Target, an HPt domain-containing protein from a Planctomycetota bacterium: MRAPAYRTLQGHIMRELIHPQTLQQLIDAVGIESTHEIADALKQTLIDFRDALPNMNAEEMGKRAHALKGSTSYLGTEALQQRAIAADTAHKDGDEALMREQLQALAALVDPSLAALDQALKDNSPP
Starting binder, a 91-residue minibinder: QEEEERIRIEEEILEFLEDFLAWLIDEALEEAEGDGEELDVIITLLGDEDEDDDPELYAYLSGRAARYVRQIKPIYRIIRRLRRKIRRRRA

A model of the two together, with the target as the first chain:
């Protein structure tokens, strides 16, 4: 009986991580091949961030929080965007502990976000 | 009306891509900071958006700088195509 619950949870996760309408707009604008290229760049950006985070100092974290706010603004999910915005705000407020917490939470979303983006691309690709 | 909405969406996508590209370029330039030869190679590779990359030029880059350039070039080409598309729609 896990299949029905899994499908419902999977559908909910995709809605929270990547909006299908936003992806379709991108595909309509630049084509499916170009959409894959943009997605690959974003995925690599997220992977690089996660891998670098344990060794970042506060100045690097602040710069990266601001960049992630921008890079997740269109293709990012609400969850990714909220963490990046919160981290950027904490940086501007001088709250280093909160900034670190929000960036760690963002890093934890990287793998689910990569999976959601891959699935969304499959769901929006023509046969 | 639908054409106007399509142009508006394409302009929003263009703005996002331009911001994303600017950030990637800043990262590549920071990686090359203090290395004039590496910086010159990055500028050369990014200036040749419509031709095949010269693999010998990538040998002058650190692994991180090379990765940034490989991310930048596809995005730059997409931005150029989208700008032309929007220009044609407005014509």
């Amino acid at each position: 009986m896990r299949a029905p619950a899994y499908r419902t949870l999977q559908g909910h996760i995709m809605r929270e991580l990547i909006h299908p309408q936003t992806l379709q707009q991108l595909i309509d604008a630049v084509g499916i091949e170009s959409t894959h290229e943009i997605a690959d760049a974003l995925k690599q950006t997220l992977i690089d961030f996660r891998d670098a985070l344990p060794n970042m100092n506060a100045e690097e974290m602040g710069k990266r929080a601001h960049a992630l706010k921008g890079s997740t603004s269109y293709l990012g999910t609400e969850a990714l965007q909220q963490r990046a915005i919160a981290a950027d705000t904490a940086h501007k407020d001088g709250d280093e502990a909160l900034m670190r917490e929000q960036l760690q939470a963002l890093a934890a979303l990287v793998d689910p976000s990569l999976a959601a983006l891959d699935q969304a691309l499959k769901d929006n690709s023509p046969p | 009306q639908e054409e106007e909405e399509r142009i508006r969406i394409e302009e929003e996508i263009l703005e996002f891509l331009e911001d994303f590209l600017a950030w990637l370029i800043d990262e590549a330039l920071e990686e090359a900071e203090g290395d004039g030869e590496e910086l010159d190679v990055i500028i050369t590779l990014l200036g040749d958006e419509d031709e095949d990359d010269d693999p010998e030029l990538y040998a002058y880059l650190s692994g991180r700088a090379a990765r940034y350039v490989r991310q930048i070039k596809p995005i730059y080409r997409i931005i150029r195509r989208l700008r032309r598309k929007i220009r044609r729609r407005r014509a």

Where does one protein hold the other? The site lies mostly on the target's helices. Leu26, Val30, Ile38, Ala41, Leu42 and Ala67 offer greasy surface, and Tyr74 adds an aromatic ring from a loop. Around them sit charges: Glu37, Asp40 and Asp48 are negative, Lys63 and Arg64 positive. The binder answers with its helices 1 and 4. What each change does to binding is estimated from modelled structures, and no experiment has tested it. Each round starts from the reference, the best design so far.

Problem: On helix 4, Ile78 packs on the target's Val30, Ser34 and Ile38, while Arg67 lies near its Asp48. What follows from Arg67Pro with Ile78Leu?

Solution: The pair is predicted to diminish binding greatly, so the reference stays. Pro67 loses touch with the target, and Leu78 keeps Ser34 and Ile38 but not Val30. Nearby, Gln71 and Pro74 lose their packing on the target's Gln44 and Glu37. Proline tends to disrupt helices, a likely reason, though the round cannot separate the two replacements.

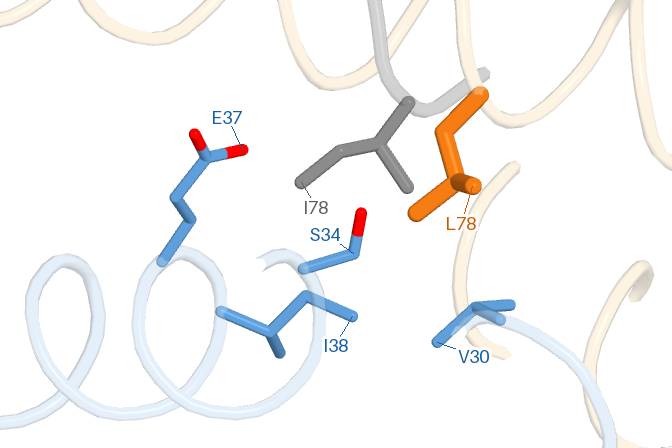
Ile78Leu beside the target's Val30, Ser34, Glu37 and Ile38, with the old side chain gray, the new one orange and the target's residues blue. The close-ups each come from a single predicted structure, whose polar contacts are dashed; some don't hold up in repeat predictions, and the text doesn't count them.

Problem: Phe16 on helix 1 packs on the target's Ser71 and Tyr74, and Glu27 forms a salt bridge with its Lys63. What do Phe16Leu and Glu27Gln do together?

Solution: Binding is predicted to hold about level, and the reference is unchanged. Leu16 still packs on Tyr74 but leaves Ser71. Gln27, having no charge, loses Lys63, and the binder's Glu30 loses its own bridge there. Leu17 gains Tyr74 and Leu82 gains Ala29, which may offset the losses.

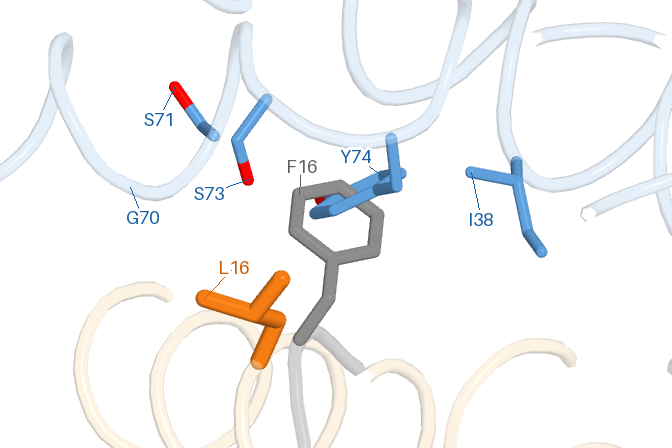
Phe16Leu near the target's Ile38, Gly70, Ser71, Ser73 and Tyr74.

Problem: Now three conservative replacements: Glu10Asp and Ile13Leu on helix 1, Arg81Lys on helix 4. Do near-equivalents behave as equivalents?

Solution: No real change in binding is predicted, so none is carried forward. Leu13 packs on the target's Leu26 and Tyr74 as Ile13 does, while Asp10 and Lys81 keep their light touches on Ala29 and Ser34. Each replacement preserves charge or greasiness, which probably explains the steadiness, even as a few neighboring contacts shift.

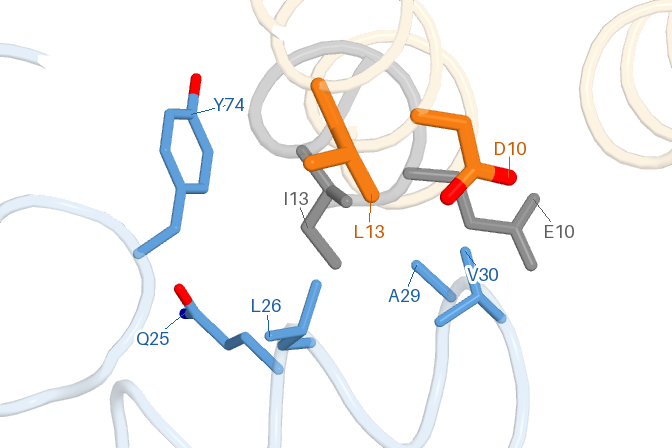
Ile13Leu and Glu10Asp near the target's Gln25, Leu26, Ala29, Val30 and Tyr74.

Problem: Leu24 only grazes the target's Thr45, Glu30 bridges to its Lys63, and Ile75 packs on its Ile38. What happens with Leu24Arg, Glu30Lys and Ile75Leu?

Solution: The trio is predicted to leave binding much as it was, and the reference stands. Arg24 hydrogen-bonds to Thr45 and forms a salt bridge with Asp48. Lys30, however, gives up the bridge and sits close to Arg64, a like charge. Leu75 still packs on Ile38. The charge gained at one position may be cancelling the charge lost at the other.

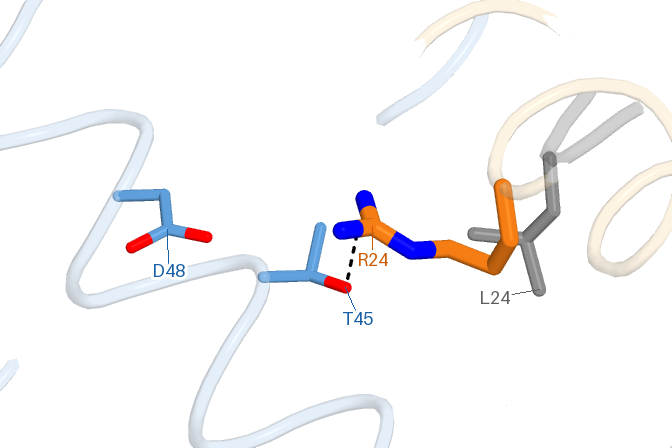
Leu24Arg near the target's Thr45 and Asp48.

Problem: Leu82 on helix 4 lightly touches the target's Ala29 and Val30. What if Leu82Arg arrives with Ile75Met?

Solution: Together they are predicted to diminish binding by a wide margin; the reference stays. Met75 keeps its packing on Ile38. Arg82 packs on Val30 and hydrogen-bonds to the backbone of Ala29, but the binder's Lys85 loses its hydrogen bonds to the backbone of Asp28 and Ala29. One polar contact seems to have been traded for others, which hardly accounts for so large a drop.

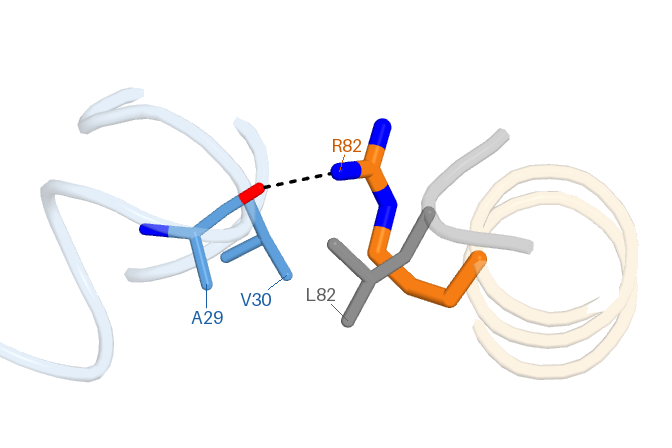
Leu82Arg near the target's Ala29 and Val30.

Problem: Leu17 packs on the target's Ile38 from helix 1. Consider Leu17Ala, Glu27Phe and Leu82Met in one round: what becomes of the interface?

Solution: A large loss of binding is predicted, and nothing is kept. The model no longer places the binder reliably, so the new contacts cannot be read. What is at stake is known: Leu17's packing on Ile38 and Glu27's salt bridge with Lys63. Alanine's small side chain could leave a gap, but the blame cannot be assigned to one replacement.

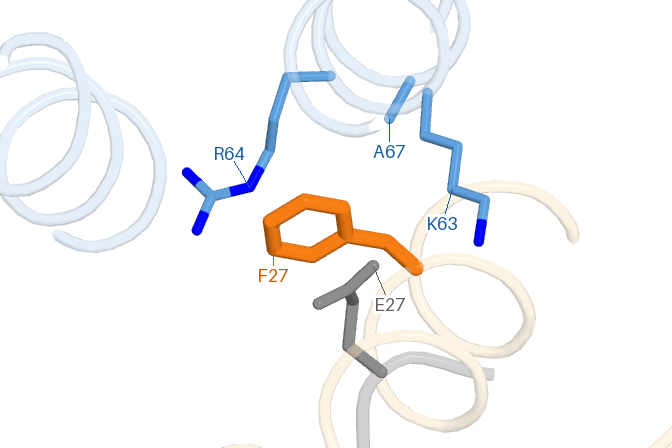
Glu27Phe near the target's Lys63, Arg64 and Ala67.

Problem: Ile9, near the start of helix 1, packs on the target's Gln25. At the far end of helix 4, Lys85 hydrogen-bonds to the backbone of Asp28 and Ala29. What do Ile9Leu and Lys85His change?

Solution: This round is predicted to diminish binding, and the reference remains. Leu9 packs on Gln25 just as Ile9 does, whereas His85 makes no steady contact. The lost hydrogen bonds are the likelier cause, though the two replacements were never tried apart.

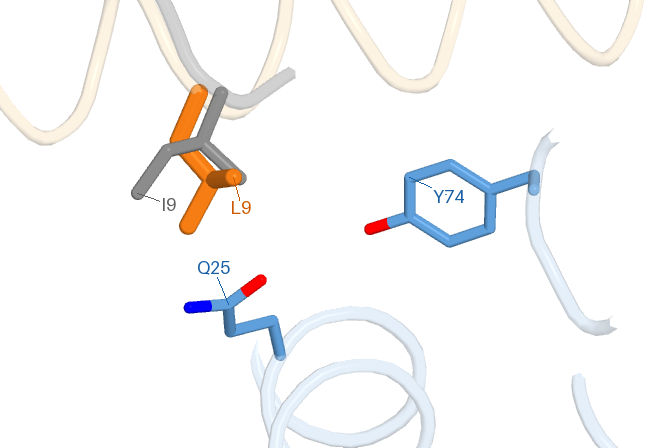
Ile9Leu near the target's Gln25 and Tyr74.

Problem: Suppose two tyrosines come in, as Phe16Tyr and Leu82Tyr. Is extra aromatic surface, with a hydroxyl attached, welcome here?

Solution: Binding is predicted to diminish severely, so both are dropped. Tyr16 still packs on the target's Tyr74 but exchanges Ser71 for Ser73, and Tyr82 packs on Ala29 and Val30. Elsewhere Pro74 loses Glu37, and Lys85 loses its hydrogen bond at Asp28. These modest shifts do not explain the size of the fall.

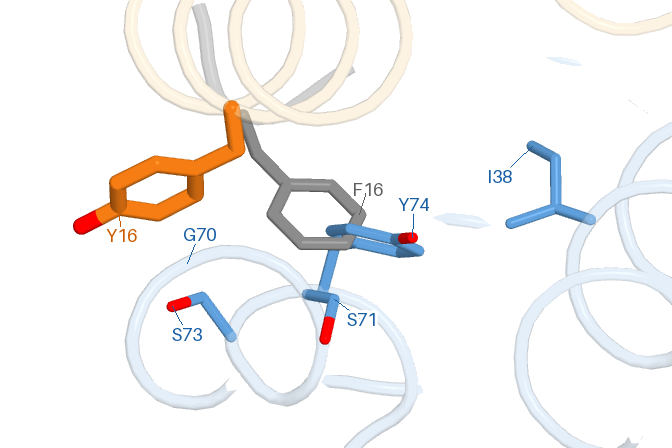
Phe16Tyr near the target's Ile38, Gly70, Ser71, Ser73 and Tyr74.

Problem: Glu27 and Glu30 both bridge to the target's Lys63. What if aromatics take over, with Glu27Phe and Glu30Trp, while Ile75Ala trims helix 4?

Solution: The three are predicted to cost a great deal of binding, and the reference holds. Phe27 packs on Arg64, and Trp30 on Glu60 and Arg64, but both salt bridges vanish. Ala75 no longer reaches Ile38. Losing charge pairing and greasy packing together is a plausible reason, despite new packing by Ile13, Phe20 and Leu24.

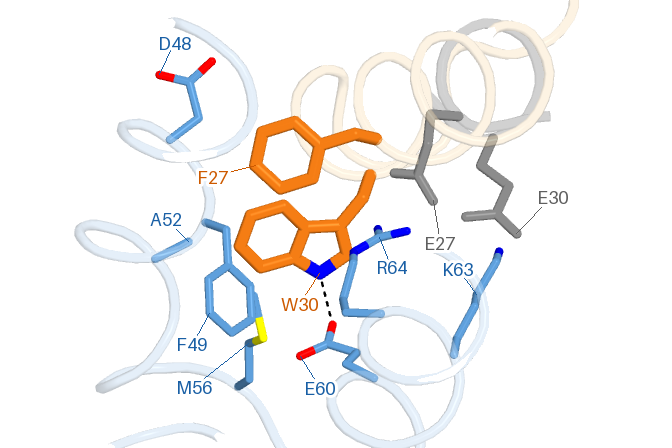
Glu27Phe and Glu30Trp near the target's Asp48, Phe49, Ala52, Met56, Glu60, Lys63 and Arg64.

Problem: Trp23 on helix 1 packs on the target's Thr45, Arg64 and Ala67, whereas Tyr68 on helix 4 makes no steady contact. What do Trp23Asp and Tyr68Lys bring?

Solution: The pair is predicted to boost binding, and both replacements enter the new reference. Asp23 keeps only the packing on Ala67. Lys68 forms a salt bridge with Asp48, an attraction of opposite charges that may outweigh the lost tryptophan contacts.

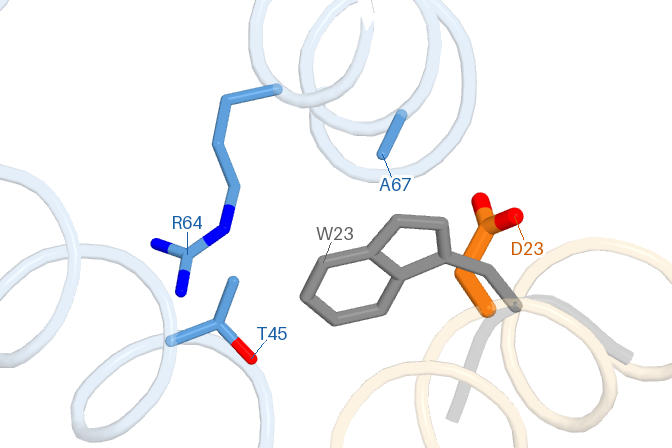
Trp23Asp near the target's Thr45, Arg64 and Ala67.

Problem: With Asp23 and Lys68 in place, Phe20 packs on the target's Ala41, Leu42 and Ser71, and Gln71 on Ala41 and Gln44. What do Phe20Leu and Gln71Ile do?

Solution: Predicted binding barely moves, and the reference is kept. Leu20 makes only light contacts, including with Ala41, Leu42 and Ser71, while Ile71 holds both of Gln71's partners. Asp23 gains a salt bridge with Arg64, but Lys85 loses its hydrogen bond at Asp28. Gains and losses may balance.

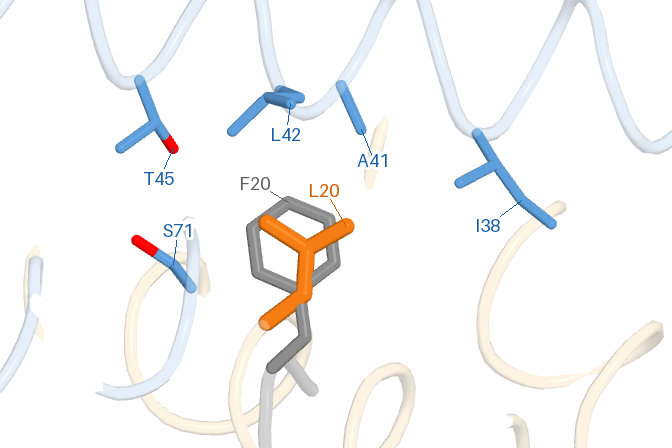
Phe20Leu near the target's Ile38, Ala41, Leu42, Thr45 and Ser71.

Problem: How much do three polar side chains matter? The round combines Asp23Ala, Glu27Gln and Gln71Asn.

Solution: Binding is predicted to stay roughly where it was, so the reference does not change. Ala23 packs on the target's Ala67 as Asp23 does, and Gln27 packs on Arg64, which Glu27 only grazes. Asn71 keeps Ala41 but loses Gln44, perhaps because it is shorter.

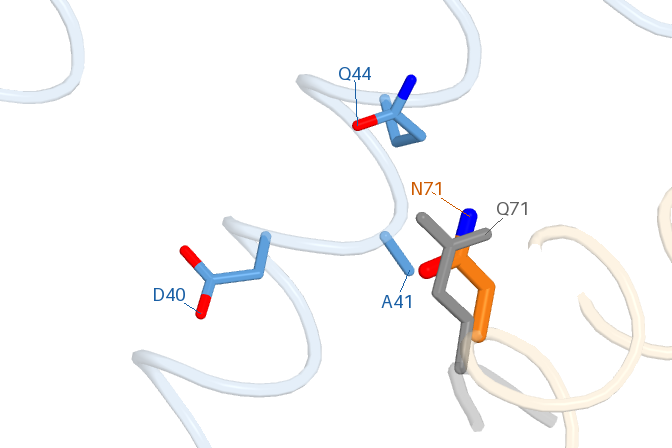
Gln71Asn near the target's Asp40, Ala41 and Gln44.

Problem: Two larger aromatics go into helix 1, as Ile9Trp and Leu17Phe. Is there room for them against the target's Gln25 and Ile38?

Solution: The pair is predicted to diminish binding heavily, and the reference stays. Again the binder's placement becomes unreliable, so no new contacts can be described. Bulk is a possible culprit, but the model does not show which replacement matters.

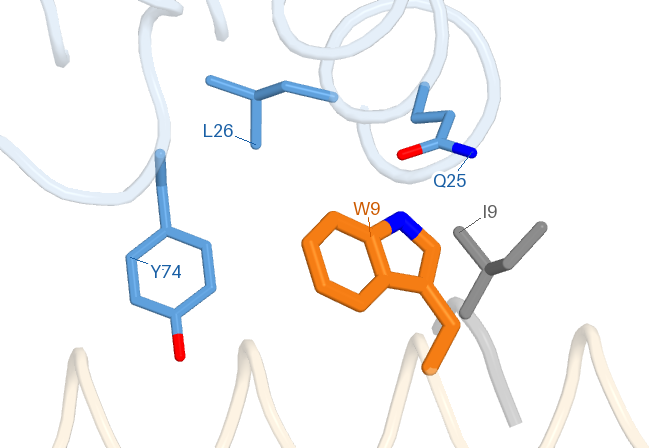
Ile9Trp near the target's Gln25, Leu26 and Tyr74.

Problem: Next come Ile9Arg, Leu24Arg and Pro74Val. Arginine at 24 has appeared before, in other company. What happens in this setting?

Solution: The trio is predicted to boost binding, and all three join the reference. Arg9 still packs on the target's Gln25, and Val74 on Glu37. Arg24 packs on Thr45 and hydrogen-bonds to Thr45 and Ser71, where Leu24 made only light contact. Its polar reach is a reasonable explanation, though the credit belongs to the set. There are costs: Arg67 loses its salt bridge with Asp48, and Ile75 its packing on Ile38.

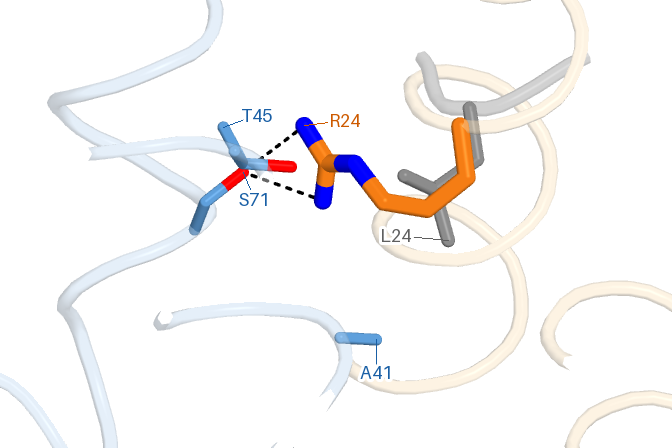
Leu24Arg near the target's Ala41, Thr45 and Ser71.

Problem: Glu10 lightly touches the target's Ala29; Asp50, in a loop, and Arg89, on helix 4, have no steady contact. What do Glu10Tyr, Asp50Ala and Arg89Leu add?

Solution: No meaningful difference in binding is predicted, and the reference is retained. Tyr10 packs on Ala29 and hydrogen-bonds to Asp28, yet these added contacts bring no predicted gain, and the contacts do not say why. The other two positions remain clear of the target.

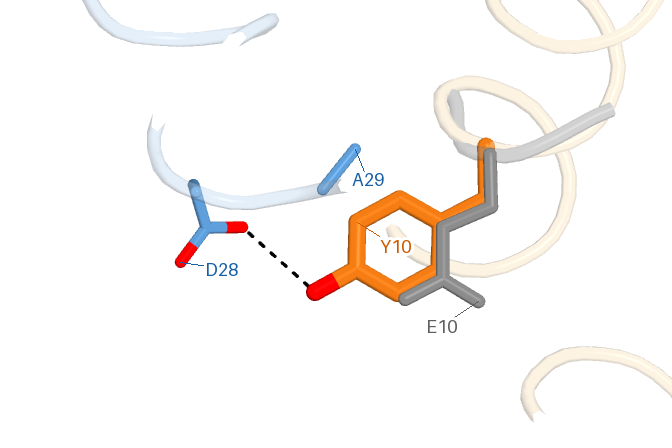
Glu10Tyr near the target's Asp28 and Ala29.

Problem: Finally, arginine gives way to lysine twice, as Arg6Lys and Arg67Lys. Does the kind of positive charge matter?

Solution: Binding is predicted to be essentially unchanged, so the reference stands. Lys67 keeps the hydrogen bond to the target's Gln44, and residue 6 touches nothing steadily before or after. The shared positive charge probably makes the two interchangeable here.

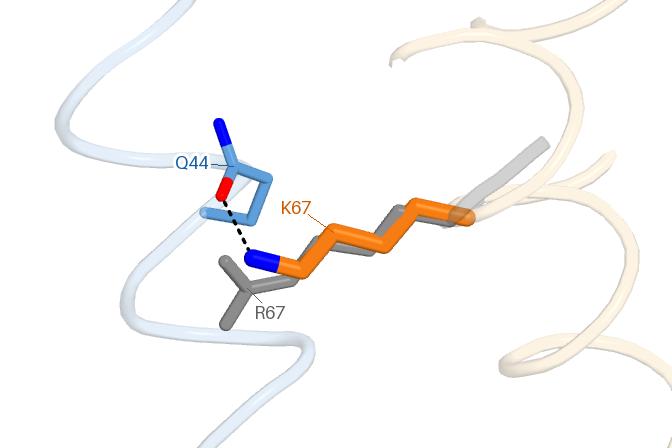
Arg67Lys near the target's Gln44.

The best design overall is therefore the reference carrying Ile9Arg, Trp23Asp, Leu24Arg, Tyr68Lys and Pro74Val, with stronger predicted binding than the start: QEEEERIRREEEILEFLEDFLADRIDEALEEAEGDGEELDVIITLLGDEDEDDDPELYAYLSGRAARKVRQIKVIYRIIRRLRRKIRRRRA

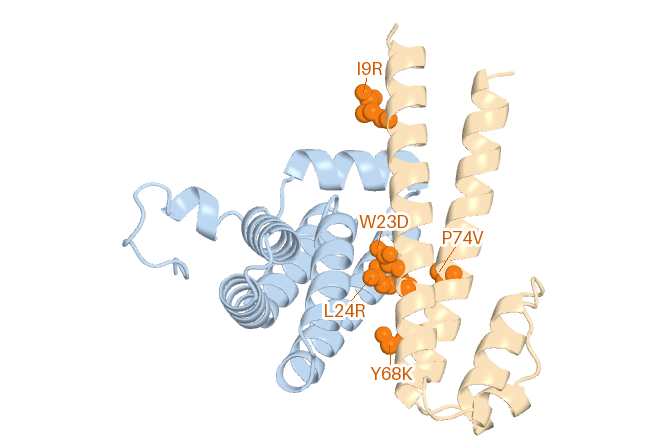
The whole final complex, with the target pale blue, the binder pale orange and the side chains that differ from the start as orange spheres.

What, then, does this target want from a binder? The predictions favor a greasy stripe on helix 1: Ile or Leu at 13, Leu at 17, and Phe at 16 and 20, where Leu also seems tolerated. On helix 4, Ile78 serves the same surface around the target's Ile38. Around the stripe they favor positive charge facing Asp48 and its neighbors, with Lys at 68, Arg at 24, and Arg or Lys at 67. Lys85 looks worth keeping for its hydrogen bonds to the backbone of Asp28 and Ala29. Glu at 27 and 30 suits the positive Lys63 and Arg64, although Gln27 and Lys30 each appear in rounds with little change.

What should be avoided? Proline at 67, aromatics at 27 and 30, Ala or Phe at 17, and Arg, Met or Tyr at 82 all belong to rounds with large predicted losses. Those replacements came in company, so each is a caution, not a proven fault.